# Editing a minibinder against a Hyphomicrobiales monooxygenase

The surface this minibinder covered on its target, an antibiotic biosynthesis monooxygenase from Hyphomicrobiales, was mostly a helical stretch mixing charged and aromatic side chains around a glycine. Two binder helices lay against it, while an acidic tail reached toward a neighboring strand. All structures and outcomes here came from predictions, not experiments.

Target sequence: MMMRVYRCTVIEGRETEFREFAFGKSHPWLRSRPGLVAFYGGRPLPTSTDRTRCMVQLWESANALRAAIGDNWEQQPQLADEVRGFIDRAWVEHYEVADEFRAGAEPPVQ

Starting binder: GKEEMRRLAEEVIAELEGLPAEEAWENALAALEEYSFSPNNAWKIFVALREKFGPPSEEILQKFFAYNAARPPDDDEPVDAQ

Folding the sequences together gives this model.
């Protein structure tokens, strides 16, 4: 299982455009990708001075991630023109999932 | 097919841009349900109306989000603005 951590900064005053794009286009596409297990979108805490946003994605495999994002999936994202008006910068980190636990979930059937 | 639906989305946009803002947004939501536009085509319509009329009310916006959340995905290009 592969973890992709996407971080971005939103241009001050453009949070509405970010939300429109995220929920109107990006999330619908992402939810439907073969091999996506889950994602968690996070916004900074109200008390945080770091305004960076976060999305953690779990993929079944690096192959599934590569099929969705392309052969350059490990490279830092290049912002499409559509988003340059509201996303200032973005970057990704990748981790192989070594350990997993989910409180309250039913155990897997052996 | 996909090309036919893309052209239909463009025709809907042209019609909606001729209306007052409030009517355009309401008729856009109705068109989404009537024609079962894909999320990409729904986004295309949304962007066109947003450029013409500015942002919709929060109520309208939530209806667009709910529509997209309920639709089958597009198989098209990656949307990596994540």
């Amino acid at each position: 299982m592969m973890m992709r951590v996407y971080r971005c900064t939103v241009i001050e005053g453009r949070e509405t455009e970010f939300r429109e794009f995220a929920f109107g286009k990006s999330h619908p596409w992402l939810r439907s990708r073969p091999g996506l297990v889950a994602f968690y979108g996070g916004r900074p805490l109200p008390t945080s001075t770091d305004r960076t946003r976060c999305m953690v994605q779990l993929w079944e495999s690096a192959n599934a991630l590569r099929a969705a994002i392309g052969d350059n999936w490990e490279q830092q994202p290049q912002l499409a023109d559509e988003v340059r008006g509201f996303i200032d910068r973005a970057w990704v980190e990748h981790y192989e999932v070594a350990d997993e636990f989910r409180a309250g979930a039913e155990p897997p059937v052996q | 097919g996909k090309e036919e639906m893309r052209r239909l989305a463009e025709e809907v946009i042209a019609e909606l841009e001729g209306l007052p803002a409030e009517e355009a947004w309401e008729n856009a939501l109705a068109a989404l349900e009537e024609y079962s536009f894909s999320p990409n085509n729904a986004w295309k319509i949304f962007v066109a109306l947003r450029e013409k009329f500015g942002p919709p009310s929060e109520e309208i916006l939530q209806k667009f989000f709910a529509y997209n959340a309920a639709r089958p995905p597009d198989d098209d290009e990656p949307v990596d603005a994540q």

At the start, binder helix 3 presented W43, F46 and R50 to the target, and helix 4 presented E58, L61, F65 and N68. Most of these converged on target E20. Each round edited the incumbent, meaning the best design so far, and was judged against it.

## Round 1: N68Q and R71H

With N68Q and R71H, computed binding went up sharply, and this design became the incumbent. On helix 4, the longer Q68 kept the hydrogen bond to the target's G24 backbone and the packing against P28, added packing on G24, and lost a backbone hydrogen bond to R31. Binder loop position 71 made no lasting contact before or after. That suggests Q68 mattered more, but the edits were not tested apart.

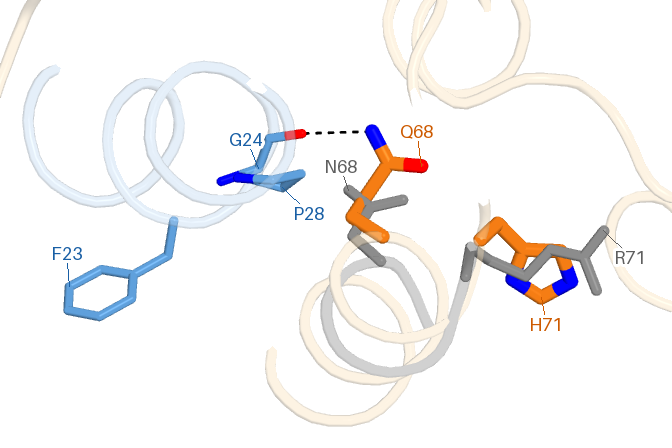
The N68Q and R71H edits with target F23, G24 and P28; old side chains are gray, new ones orange and target residues blue. The close-ups each come from a single predicted structure, whose polar contacts are dashed; the description keeps to bonds found in a majority of the models.

## Round 2: F65L

F65L sent computed binding far down. The phenylalanine on helix 4 had spread across target R19, E20, F23 and G24, whereas leucine reached only F23. Both are hydrophobic, so the likely loss was the broad ring, which suits the open helix surface beside a glycine.

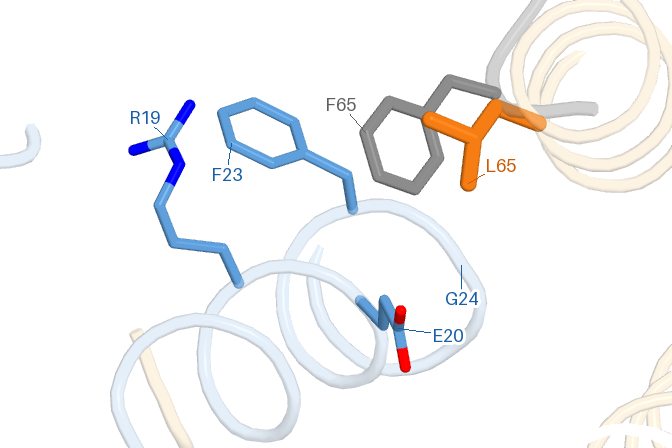
F65L beside target R19, E20, F23 and G24.

## Round 3: P56Y

Computed binding fell steeply with P56Y. This loop proline had only grazed target E20, while tyrosine packed against it and formed a hydrogen bond. However, binder R50 lost its packing and salt bridge with target E17. The tyrosine may have disturbed an already crowded site, or the loop may have needed proline's rigidity.

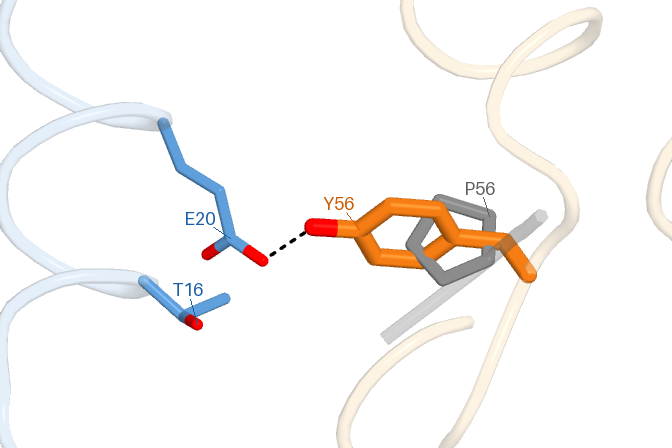
P56Y with target T16 and E20.

## Round 4: R50T and D75E

Together, R50T and D75E lowered computed binding by a wide margin. On helix 3, R50 had formed salt bridges with target E17 and E20; the short, neutral threonine managed a hydrogen bond and packing with E20 only. In the tail, E75 did not keep the aspartate's salt bridge to target R33. Losing charge pairing at either site could explain the drop.

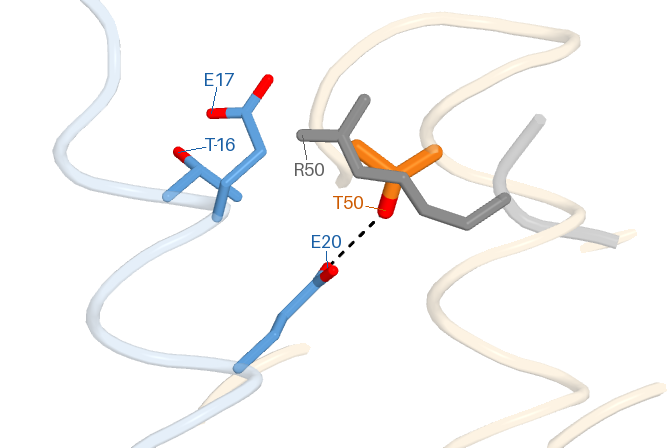
R50T near target T16, E17 and E20.

## Round 5: D80V

D80V left computed binding about level and was not kept. The tail aspartate had made a salt bridge to target R4, a hydrogen bond to Q57 and contact with I69. Valine instead packed against target F21, K25 and E82, apparently exchanging polar contacts for packing of similar worth.

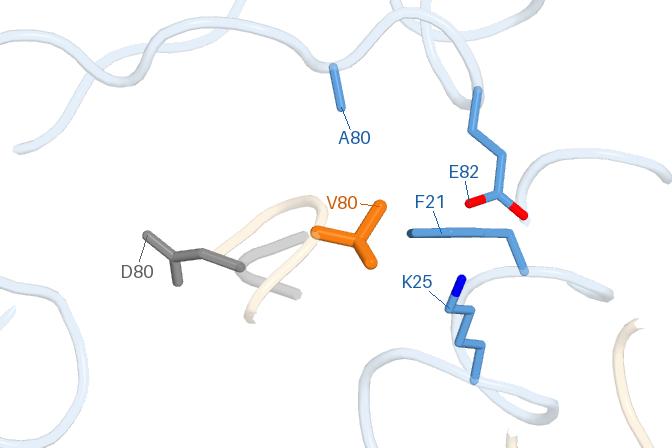
D80V with target F21, K25, A80 and E82, the old binder overlaid on the new pose.

## Round 6: P78V and A81F

Computed binding hardly moved with P78V and A81F, so the incumbent stayed. Both tail positions kept their partners, 78 on target W29 and 81 on target F21. The much larger ring at 81 found no additional steady partner, which fits the flat result.

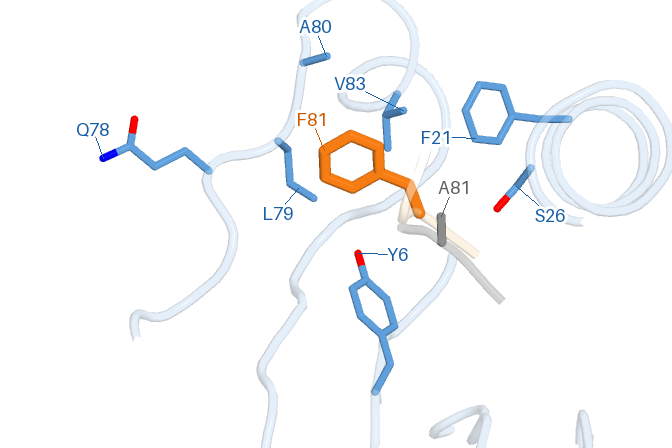
A81F among target Y6, F21, S26, Q78, L79, A80 and V83.

## Round 7: P73D and V79F

P73D and V79F raised computed binding, and both tail edits were carried forward. D73 left target P28 but stayed on W29 and made backbone hydrogen bonds to S32 and R33. Replacing proline frees a backbone NH and loosens the chain, which may have allowed this.

F79 kept the valine's packing on target K25 and W29, traded S26 for F21, and paired its backbone with that of target A68. Binder R50 lost target E17, so that bridge was evidently dispensable here. Either edit could have driven the gain.

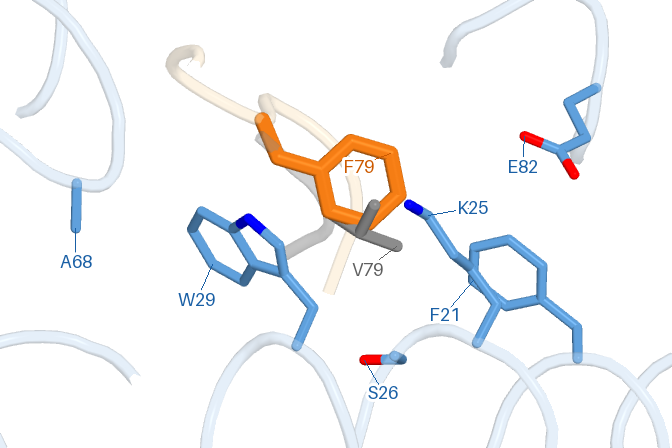
V79F with target F21, K25, S26, W29, A68 and E82.

## Round 8: L61K and E77R

After L61K and E77R, computed binding was far lower. K61 on helix 4 added a salt bridge to target E20, but binder E58 and F65 both lost hold of target R19, perhaps because the new positive charge displaced it. Tail position 77 made only glancing contact either way, though reversing its charge may also have hurt.

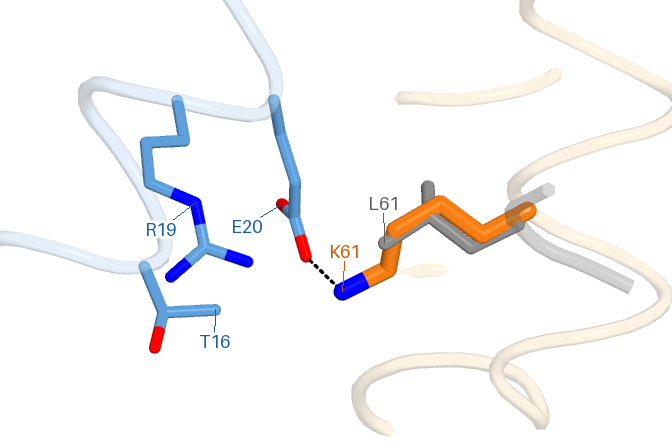
L61K beside target T16, R19 and E20.

## Round 9: F46R and A81Y

The pair F46R and A81Y cut computed binding heavily. On helix 3, R46 replaced ring packing against target E20 with a salt bridge and a hydrogen bond to its backbone. In the tail, Y81 left target F21 and merely brushed Y6 and Q78. The blame cannot be divided, but again an extra charge pair with target E20 was not enough.

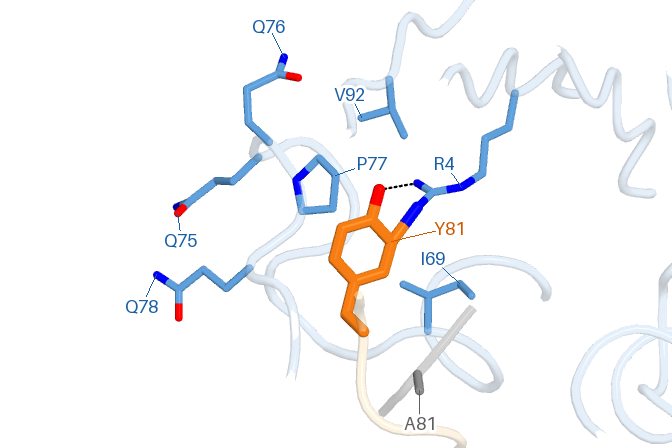
A81Y with target R4, I69, Q75 to Q78 and V92, the old binder overlaid on the new pose.

## Round 10: Q68K and D75N

Computed binding plunged with Q68K and D75N. Q68 had engaged target G24 and P28, and the D75 backbone had hydrogen-bonded to target W29 and R33. The variant could not be placed reliably, so its contacts are unknown. Both edits made the binder more positive, plausibly a poor match for target K25, R31 and R33.

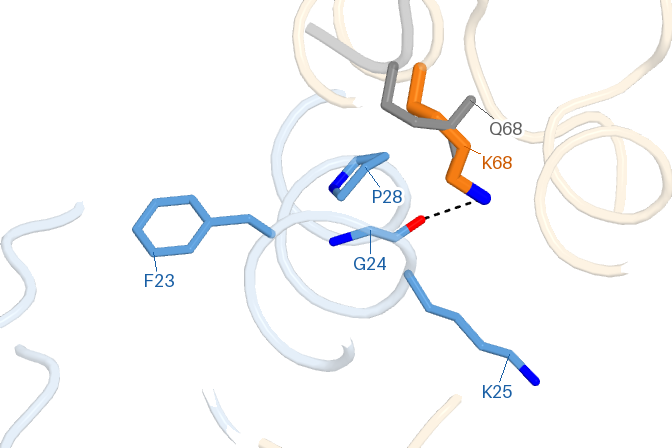
Q68K with target F23, G24, K25 and P28.

## Round 11: P39A

P39A moved computed binding up and joined the incumbent. Proline and alanine alike only skimmed target P28, so direct contact does not explain the gain. Elsewhere, binder D73 and D75 gained salt bridges to target K25 and binder Q68 made a backbone hydrogen bond to target R31, while binder W43 lost its hydrogen bond to target E82. Alanine may have let helix 3 and its neighbors settle differently.

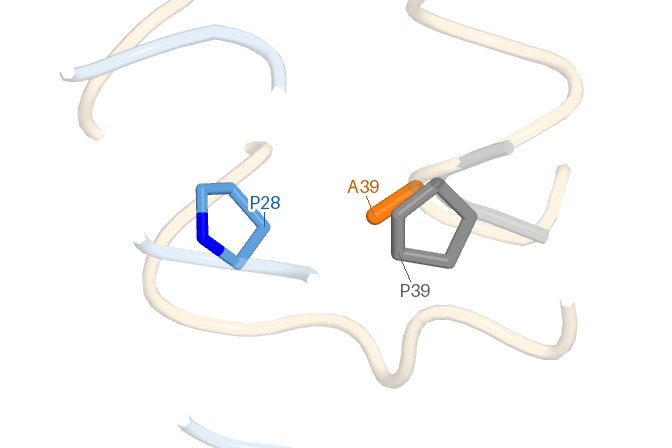
P39A next to target P28.

## Round 12: Q68M

On its own, Q68M brought computed binding far down, leaving no trustworthy bound arrangement. Methionine is close to glutamine in length, but its side chain cannot donate a hydrogen bond to the target's G24 backbone. This points to the amide, shared by asparagine and glutamine, as an anchor for helix 4.

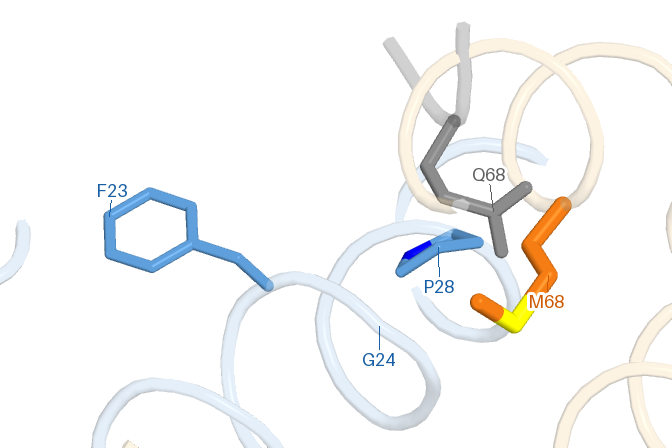
Q68M with target F23, G24 and P28.

## Round 13: F46Y and F65N

F46Y with F65N produced a large fall in computed binding, and the binder's placement became uncertain. Both phenylalanines had rested on target E20, with F65 also covering target R19 and F23. Given round 2, losing the ring at 65 was a likely cause, although the added hydroxyl at 46 cannot be cleared.

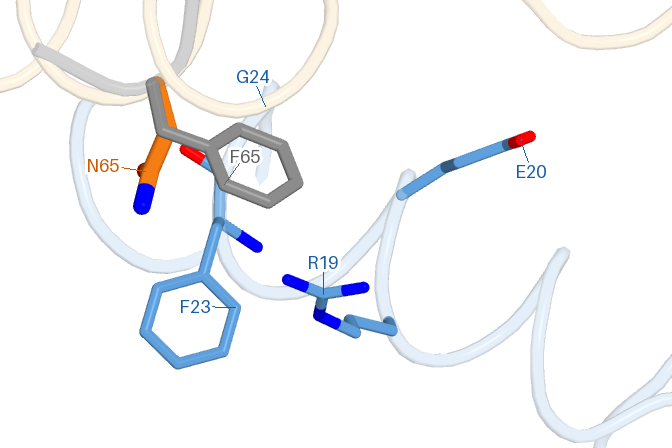
F65N with target R19, E20, F23 and G24, the variant overlaid on the earlier design's pose.

## Round 14: F46M

Computed binding dropped steeply with F46M. The ring on helix 3 had packed against target E20, and no dependable pose emerged with methionine. A flexible hydrophobic chain apparently could not replace it, perhaps because the ring also braced neighboring binder side chains.

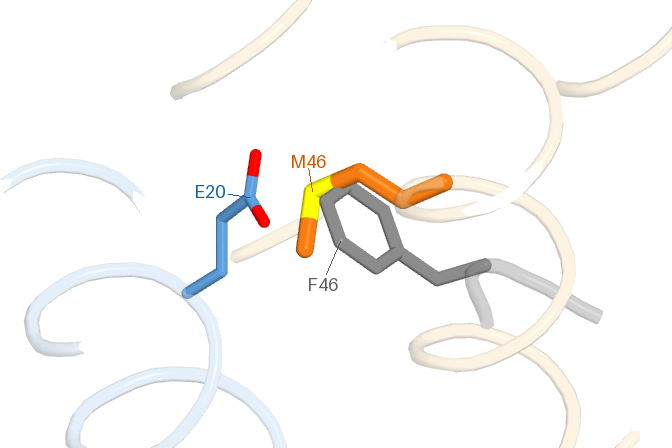
F46M beside target E20.

## Round 15: E58M and D73K

E58M and D73K drove computed binding far down. They removed the acids that paired helix 4 with target R19 and the tail with target K25, and K73 may have repelled that lysine. The modelled complex was too uncertain to read new contacts from, and neither edit was tested alone.

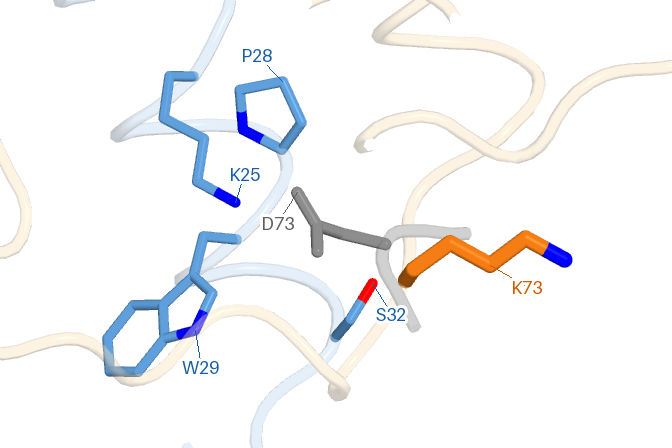
D73K with target K25, P28, W29 and S32, the variant overlaid on the earlier design's pose.

## Round 16: F79R

With F79R, computed binding held roughly steady, and the edit was not kept. Arginine preserved the tail's packing on target W29 and its backbone pairing with target A68. It gave up packing on target F21 and sat near the like charge of K25, but a new salt bridge to target E82 may have offset those costs.

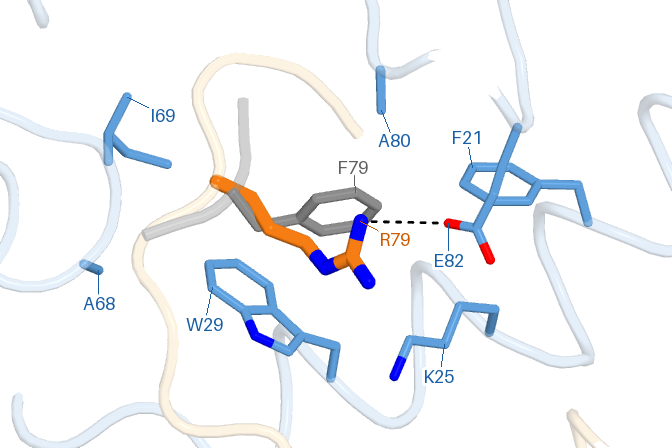
F79R among target F21, K25, W29, A68, I69, A80 and E82.

## What this target wants from a binder

The best design came from round 11 and carried P39A, N68Q, R71H, P73D and V79F. Its computed binding was far above that of the start, and its interface was predicted with confidence.

Final binder: GKEEMRRLAEEVIAELEGLPAEEAWENALAALEEYSFSANNAWKIFVALREKFGPPSEEILQKFFAYQAAHPDDDDEPFDAQ

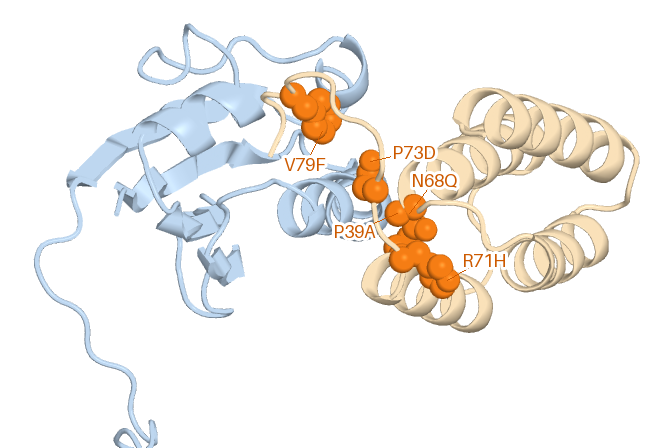
The whole final complex, with the target pale blue, the binder pale orange and side chains changed from the start as orange spheres.

The predictions favor an aromatic core over target R19 to K25, made of binder W43 (never edited), F46 and F65, with glutamine at 68 bonding to the target's G24 backbone. Around it they favor complementary charges: binder R50 against target E20, binder E58 against target R19, and tail aspartates at 73, 75 and 76 facing target K25 and R33. The evidence for these charges came from contacts and paired edits, so it is less direct.

Alanine was preferred to proline at binder position 39. Positions 78 to 81 were more forgiving, with either phenylalanine or arginine at 79 lying on target W29.

The predictions argue against replacing the binder's rings at 46 and 65 or its amide at 68, putting tyrosine in place of P56, crowding target E20 with more positive charge, or making the tail from 73 to 77 less acidic.